The target is ribonuclease P protein component 4 from Euryarchaeota, a subunit of the enzyme that trims the 5′ ends of precursor tRNAs. Its site combines an arginine-rich stretch of β-strands, neighbouring cysteine-bearing loops and the edge of a helix.

Target sequence: MVDIVKRRDWEKKEKKKIAIERIDTLFTLAERVARYSPDLAKRYVELALEIQKKAKVKIPRKWKRRYCKRCHTFLIPGVNARVRLRTKRMPHVVITCLECGYIMRYPYLREVKQKRKKAT

The starting binder, an antibody Fv: VH: QVQLVQSGAEVKKPGASVKVSCKAFGYTFTDHIMHWVRQAPGQGLEWVGWINFDEGITRYAQKFQGRVTMTRDTSISTAYMELSRLRSDDTAVYYCARNASEQDLYLQSWGQGTMVTVSS VL: DIQMTQSPSSVSASVGDRVTIACQASQYIVKRLNWYQQRPGKAPQLLIYAASNLHSGVPSRFSGSGSGTDFTLTINSLQPEDFATYYCQQTYLFPFTFGGGTKLEIK

The predicted pose of the binder on its target:
Amino acid sequence: MVDIVKRRDWEKKEKKKIAIERIDTLFTLAERVARYSPDLAKRYVELALEIQKKAKVKIPRKWKRRYCKRCHTFLIPGVNARVRLRTKRMPHVVITCLECGYIMRYPYLREVKQKRKKAT
Amino acid sequence: QVQLVQSGAEVKKPGASVKVSCKAFGYTFTDHIMHWVRQAPGQGLEWVGWINFDEGITRYAQKFQGRVTMTRDTSISTAYMELSRLRSDDTAVYYCARNASEQDLYLQSWGQGTMVTVSS
Amino acid sequence: DIQMTQSPSSVSASVGDRVTIACQASQYIVKRLNWYQQRPGKAPQLLIYAASNLHSGVPSRFSGSGSGTDFTLTINSLQPEDFATYYCQQTYLFPFTFGGGTKLEIK
């Protein structure tokens, strides 16, 4: 009984670990090709998002802000995305996808770290 | 609740320019998005371009690139579209239309339209 | 550019009929498709966004479906006020192209 439950938990954990590794690989490939093969980079992002949905895992933090949430373009600041800092209402980063116009707003990294420390 | 009021009808000769205005009433947004759409008499809808009020970022359909300029004045909540080197096939009703949100790209509110007639 | 093909270009129907209008994208657009209604002499009005979401105030006889490249607008129990031209629009990638329109005429 206990050995069967431990084996199932280990298998679920291993599947999620493999999925996160595959997602990281796909985003790394997308980053590598984005400047000269944007359509291929986009397909890598889309495949990573399919894996994320199937495995019910989170996109690694380093890639979270590197793709358009709407059209799945891999974002390169100054090329196909505009990044700026805003302080109105609260400090945050604004990323505009120049391929579809989608605007993504993220909390300022320093402020996010402070909130996480207070919550723990 | 949002109302878009456009400037009046214009009659122009080929080679001239026209500037259409679109003033927004009934909201205090500084970060909304305005689209411009035209419709030739008896024809369908044609997307001309898009402007982000906050940054003034623009995108134009390829056929208008180099002839259209979209601007805004955030202090009076007004968007502008200027079309230069007019031709007879630019005769159309020009609409401004407001994007519903930064995340949902659909044209929720439309201006009444501005008829631009280009004739010799 | 993503091409949007609407069919039919026109349709005649009676009050109470069910009408289906098709819209096809030249490439995959997920569900980034909107439907608009334009009555003669008026600006277009939003009906449906993101393929299937009914805009506030739109009668429930309107529905949208589809994903990827093939989309439909359905009007159940056609009413006299539904006499209009209907346009699909993709908002997946710039430029945000419209379909050619479908004129709905009431017999």

All structures and outcomes here are computed predictions, and none has been tested experimentally. Binder residues carry H: for the heavy chain or L: for the light chain, while target residues have no prefix. Numbering runs sequentially along each chain rather than following an antibody scheme. Each variant is built from, and compared with, the best design so far, called the template.

In CDR-H2, H:Glu55 forms salt bridges with Arg82 and Arg84 and a hydrogen bond with Thr96. How does predicted binding shift, if at all, with H:E55L?

It hardly shifts, and the template stays. The leucine rests against Ile103 in an altered pose, where H:Trp50 reaches Leu98 and Glu99 but H:Asp54 loses its salt bridge to Arg86. The new contacts may offset the lost charge pairing.

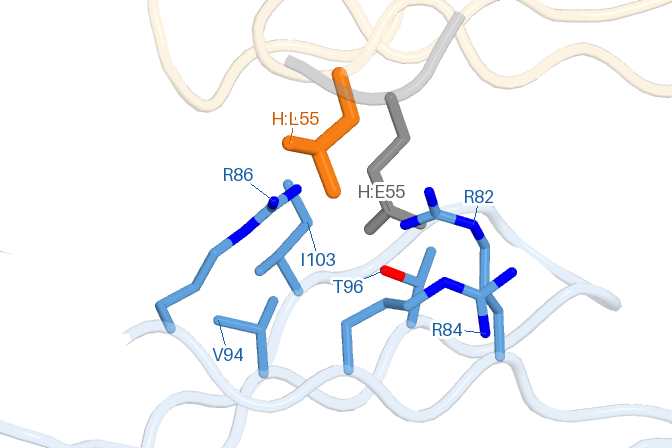
H:E55L near Arg82, Arg84, Thr96 and Ile103, with the old side chain gray, the new one orange and target residues blue. Each close-up shows one of several predicted models, with close polar atoms joined by dashes; only those that persist from model to model count as bonds in the text.

H:Asn52, also in CDR-H2, only grazes Ile103. Can you make H:N52S without expecting to lose binding?

No, predicted binding drops sharply, and the mutation is left out. The variant cannot be placed reliably on the target. So slight a contact does not explain the loss, though the asparagine may help hold its loop in shape.

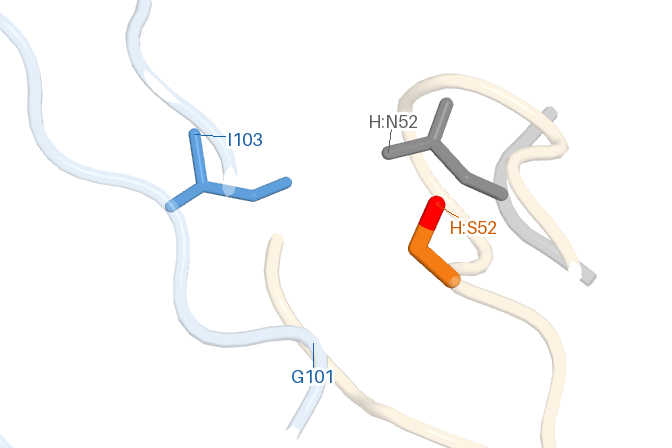
H:N52S beside Gly101 and Ile103.

In CDR-L1, L:Arg32 lies against Arg70. Is L:R32Y a predicted gain, loss or wash?

A gain, and this variant becomes the template. The tyrosine still lies against Arg70, probably keeping the useful contact while removing a repulsion between like charges. The improvement comes even though H:Glu55 loses its salt bridge to Arg84 and L:Phe96 eases away from Cys100.

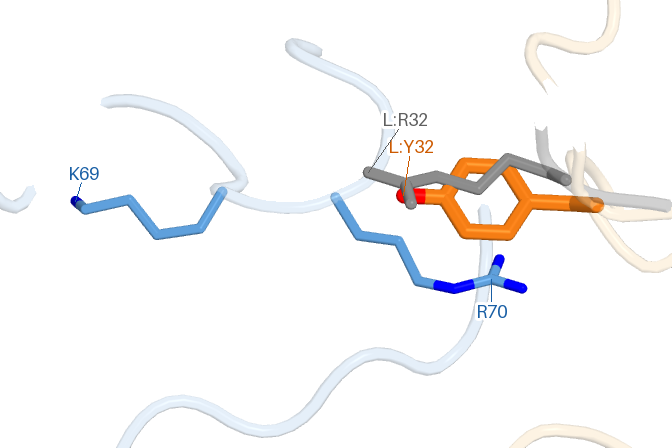
L:R32Y with Lys69 and Arg70.

H:Trp50 in CDR-H2 covers Gly101. In CDR-H3, H:Glu102 touches Ile103 and pairs with Arg105, while H:Gln103 meets Tyr102 and hydrogen-bonds to the Ile103 backbone. L:Thr91 in CDR-L3 hydrogen-bonds to Arg70. Are H:W50H, H:E102Y, H:Q103Y and L:T91Q together expected to strengthen binding?

No, they are predicted to weaken it greatly, so none is kept. No dependable pose emerges. Shrinking the tryptophan while putting bulky rings at polar contacts could spoil the fit, but no single mutation can be blamed.

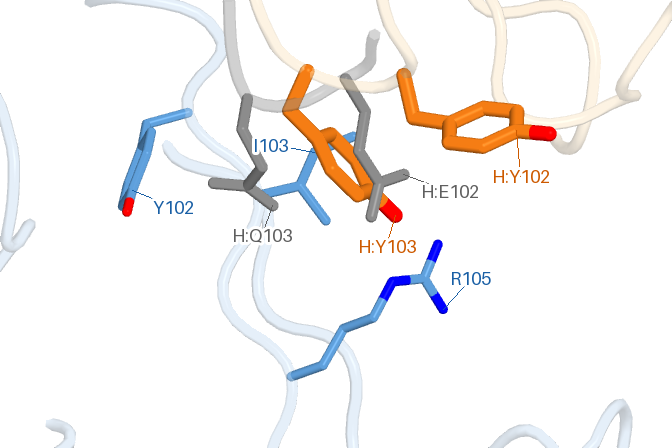
H:E102Y and H:Q103Y, laid onto the earlier design's pose, with Tyr102, Ile103 and Arg105.

H:Ile57 in CDR-H2 touches Arg82, Thr96 and Leu98, and H:Leu105 in CDR-H3 leans on Arg70. In CDR-L3, L:Phe94 spans Leu98 through Gly101 and shares a backbone hydrogen bond with Glu99, while L:Phe96 brushes Cys100. What happens to modelled binding with H:I57T, H:L105I, L:F94Y and L:F96V?

It falls steeply, and the template is unchanged. The pose is too uncertain to read contacts from. These mutations alter the shape or polarity of several hydrophobic side chains at once, which may be more than the interface can accommodate.

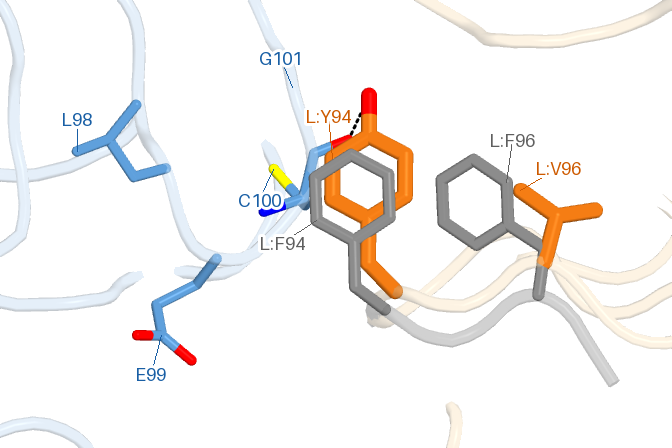
L:F94Y and L:F96V with Leu98, Glu99, Cys100 and Gly101.

H:Arg59 in CDR-H2 lies along Leu98 and hydrogen-bonds to its backbone. Can H:R59Y go in at no cost to predicted binding?

No, the predicted cost is large, and the arginine stays. The variant has no trustworthy pose. A plausible reason is that a rigid tyrosine cannot reproduce the way a long, flexible arginine reaches the target's backbone.

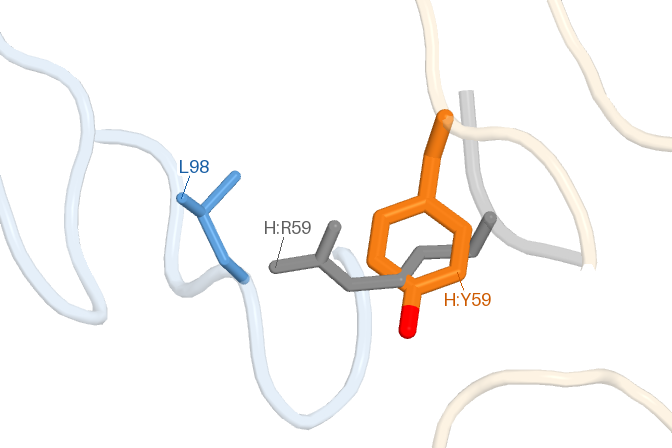
H:R59Y next to Leu98.

H:Thr30 in CDR-H1 has no lasting contact with the target, while L:Tyr92 in CDR-L3 sits against Cys71 and hydrogen-bonds to its backbone. Is H:T30W with L:Y92E a computed gain, loss or wash?

A loss, so neither is carried forward. The tryptophan reaches Lys88, the glutamate touches Cys71 and pairs with Lys42, and H:Glu55 regains its bridge to Arg84. Losing the tyrosine's ring and hydrogen bond may outweigh these additions, although the tryptophan could also be responsible.

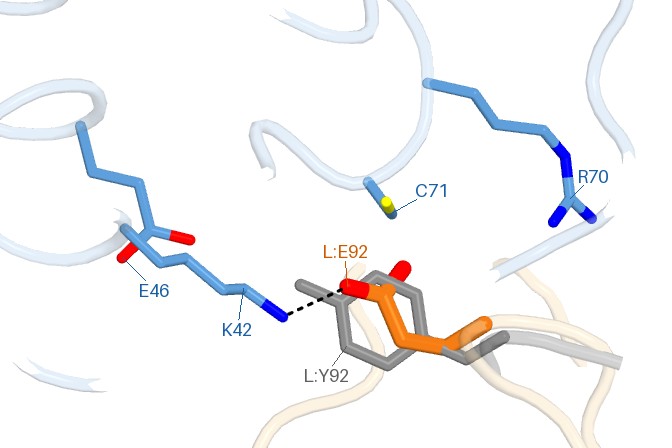
L:Y92E among Lys42, Glu46, Arg70 and Cys71.

H:Arg59 and L:Tyr92 hydrogen-bond to the backbones of Leu98 and Cys71 respectively, L:Tyr32 rests on Arg70, and L:Phe96 skims Cys100. Are H:R59S, L:Y32V, L:Y92R and L:F96I together predicted to strengthen binding?

No, modelled binding is much weaker, and all are dropped. With no reliable pose, the cause is uncertain. Removing three aromatic rings along with the arginine at Leu98 may strip away too much contact.

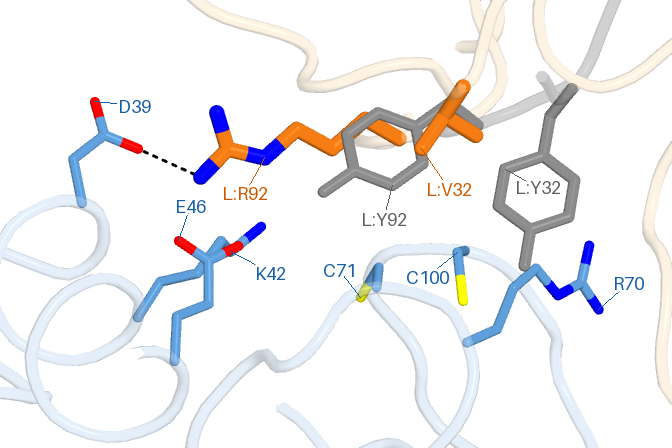
L:Y92R and L:Y32V near Lys42, Glu46, Arg70 and Cys71.

In the template, H:Glu55 pairs with Arg82, and L:Thr91 hydrogen-bonds to Arg70 through both backbone and side chain. How does predicted binding shift with H:E55D and L:T91D?

It shifts strongly upward, and this becomes the template. H:Asp55 forms salt bridges with Arg82 and Arg84, while L:Asp91 keeps the backbone hydrogen bond and makes a salt bridge to Arg70. Among other adjustments, H:Glu102 gains a backbone hydrogen bond with Ile103. Better charge pairing with the arginines is the likely reason, but the contributions of the two mutations cannot be separated.

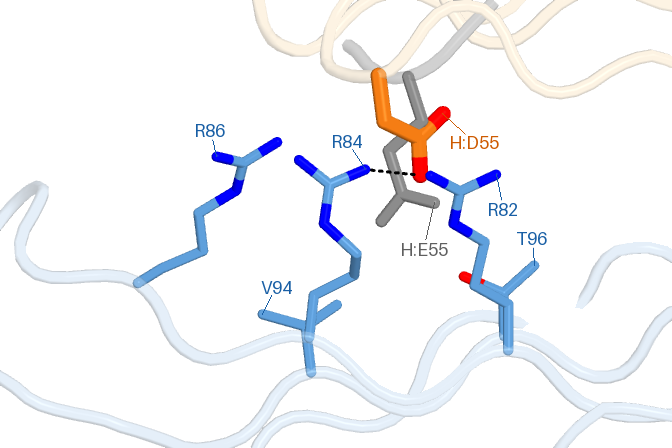
H:E55D with Arg82, Arg84, Arg86 and Thr96.

H:Asp55 now pairs with Arg82 and Arg84. Can you make H:D55R without expecting to lose binding?

No, predicted binding drops heavily, and the aspartate stays. The new arginine touches Arg84 but puts a positive charge close to both it and Arg82, while H:Trp50 and H:Arg59 lose packing contacts. Since an uncharged leucine is tolerated here in the starting design, repulsion probably adds to the cost of the missing salt bridges.

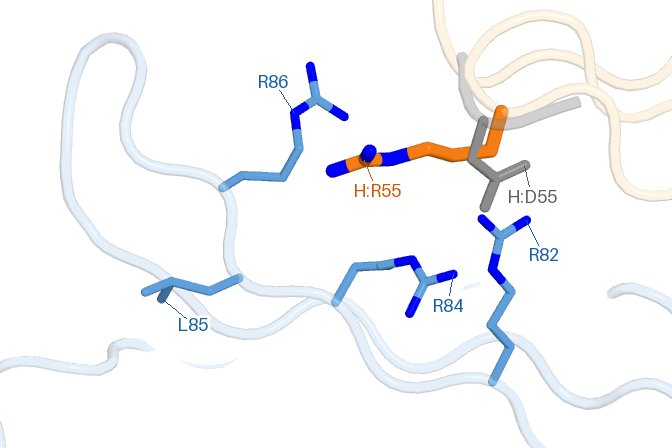
H:D55R with Arg82, Arg84 and Arg86.

H:Ile33 in CDR-H1 touches Ile103, and H:Ile57 touches Arg82 and Leu98. Neither H:Gln108 in CDR-H3 nor L:Val30 in CDR-L1 consistently meets the target. Do H:I33S, H:I57V, H:Q108P and L:V30R add up to a predicted gain, loss or wash?

A gain, and all four enter the template. L:Arg30 lies against His72 and hydrogen-bonds to it and to the Arg70 backbone. H:Val57 keeps its predecessor's contacts, while H:Ser33 and H:Pro108 make no lasting ones. H:Trp50 also reaches Leu98, and H:Leu105 reaches Cys100 and Gly101. The new hydrogen bonds and closer packing may both help, though no mutation is tested alone.

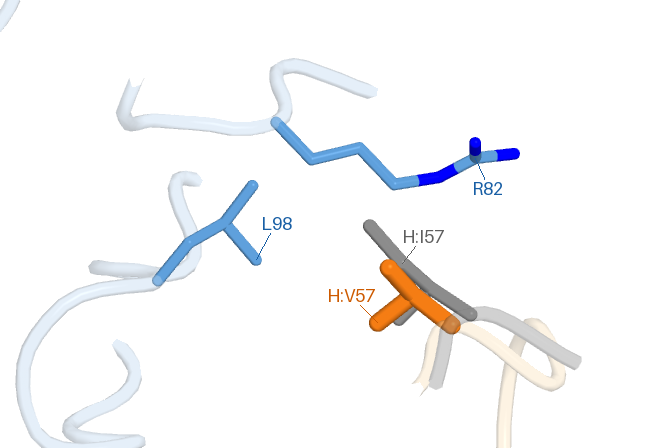
H:I57V with Arg82 and Leu98.

H:Asp55 pairs with Arg82 and Arg84, and L:Asp91 with Arg70. H:Leu105 touches Arg70, Cys100 and Gly101, and L:Tyr92 hydrogen-bonds to the Cys71 backbone. Are H:D55N, H:L105P, L:D91S and L:Y92L together expected to strengthen binding?

No, they are predicted to weaken it, and the template stays. H:Asn55 hydrogen-bonds to Arg82 and Thr96, L:Ser91 scarcely reaches Arg70, H:Pro105 retains only Arg70, and L:Leu92 touches Cys71 without a hydrogen bond. The lost salt bridges are a plausible cause, though reduced packing may contribute.

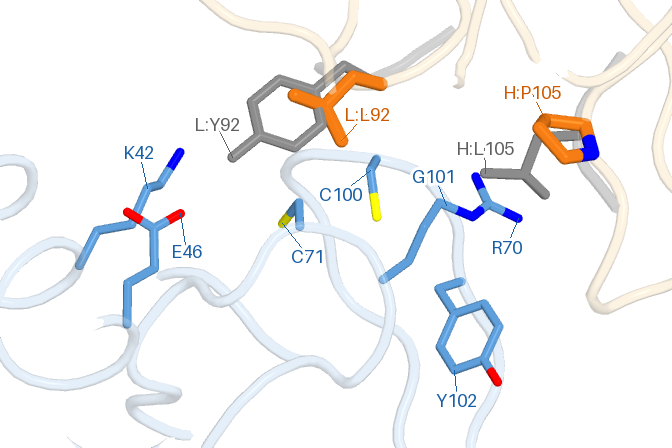
L:Y92L and H:L105P near Arg70, Cys71, Cys100 and Gly101.

H:Gln103 engages Tyr102 and the Ile103 backbone, L:Arg30 hydrogen-bonds to Arg70 and His72, L:Tyr32 rests on Arg70, and L:Phe96 grazes Cys100. Which way, if any, does modelled binding move with H:Q103G, L:R30N, L:Y32H and L:F96W?

Downward, so none is kept. H:Gly103 only brushes Arg70 and Tyr102, and L:Asn30 has no lasting contact. L:His32 touches and hydrogen-bonds to Arg70, while L:Trp96 still only grazes Cys100. The contacts given up by the glutamine and arginine may outweigh those gained.

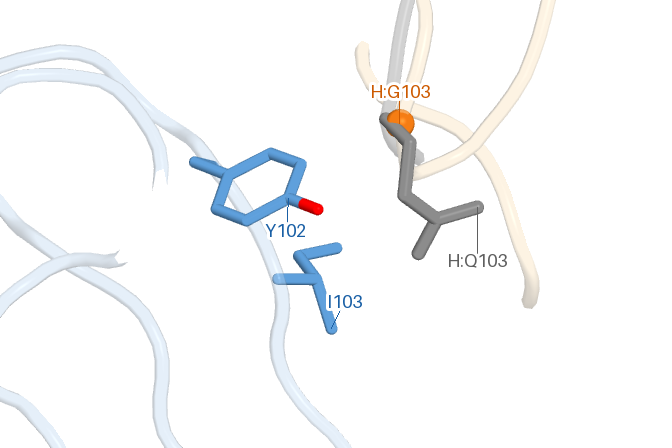
H:Q103G beside Tyr102 and Ile103.

L:Leu93 in CDR-L3 nestles against Cys71 and Glu99. Can L:L93D go in at no cost to predicted binding?

No, predicted binding drops, and the leucine stays. The aspartate pairs with Lys42 but gives up both of the leucine's contacts. That salt bridge probably cannot repay the lost packing, and a negative charge may sit poorly near Glu99.

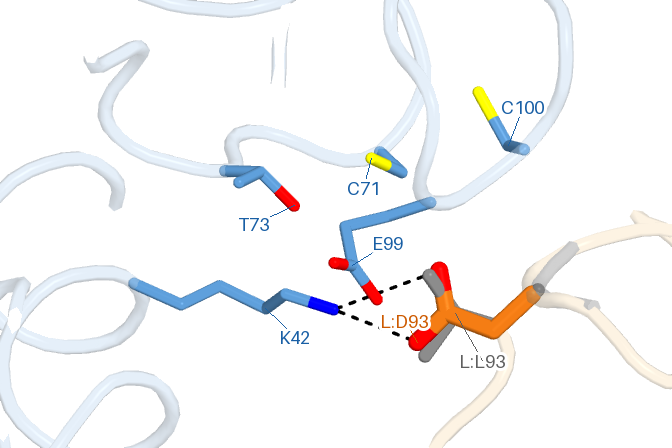
L:L93D with Lys42, Cys71 and Glu99.

The best design carries H:I33S, H:E55D, H:I57V, H:Q108P, L:V30R, L:R32Y and L:T91D. It is predicted to bind far better than the start, with a confidently modelled interface.

Its sequence: VH: QVQLVQSGAEVKKPGASVKVSCKAFGYTFTDHSMHWVRQAPGQGLEWVGWINFDDGVTRYAQKFQGRVTMTRDTSISTAYMELSRLRSDDTAVYYCARNASEQDLYLPSWGQGTMVTVSS VL: DIQMTQSPSSVSASVGDRVTIACQASQYIRKYLNWYQQRPGKAPQLLIYAASNLHSGVPSRFSGSGSGTDFTLTINSLQPEDFATYYCQQDYLFPFTFGGGTKLEIK

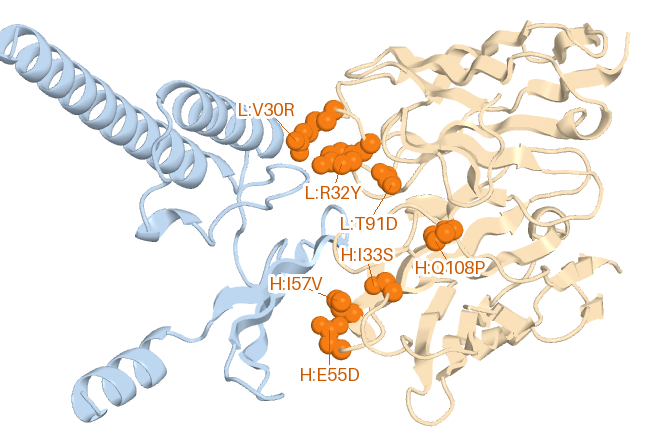
The final complex, with the target pale blue, the binder pale orange and side chains that differ from the start as orange spheres.

The predictions favor acidic side chains facing this target's arginines: H:Asp31, H:Asp54 and H:Asp55 at the cluster of Arg82, Arg84 and Arg86, H:Glu102 at Arg105, and L:Asp91 at Arg70. Arg70 also suits the neutral ring of L:Tyr32. The stretch from Leu98 to Gly101 takes hydrophobic cover from H:Trp50, H:Val57, H:Leu105, L:Leu93 and L:Phe94, while H:Arg59, H:Gln103, L:Arg30 and L:Tyr92 supply hydrogen bonds to the target's backbone. Many of these preferences rest on modelled contacts or grouped mutations rather than single changes.

The predictions disfavor arginine at H:55 or L:32, serine in place of H:Asn52, and tyrosine in place of H:Arg59. They also argue against trading the bulky CDR-L3 side chains at Cys71 for a salt bridge to Lys42.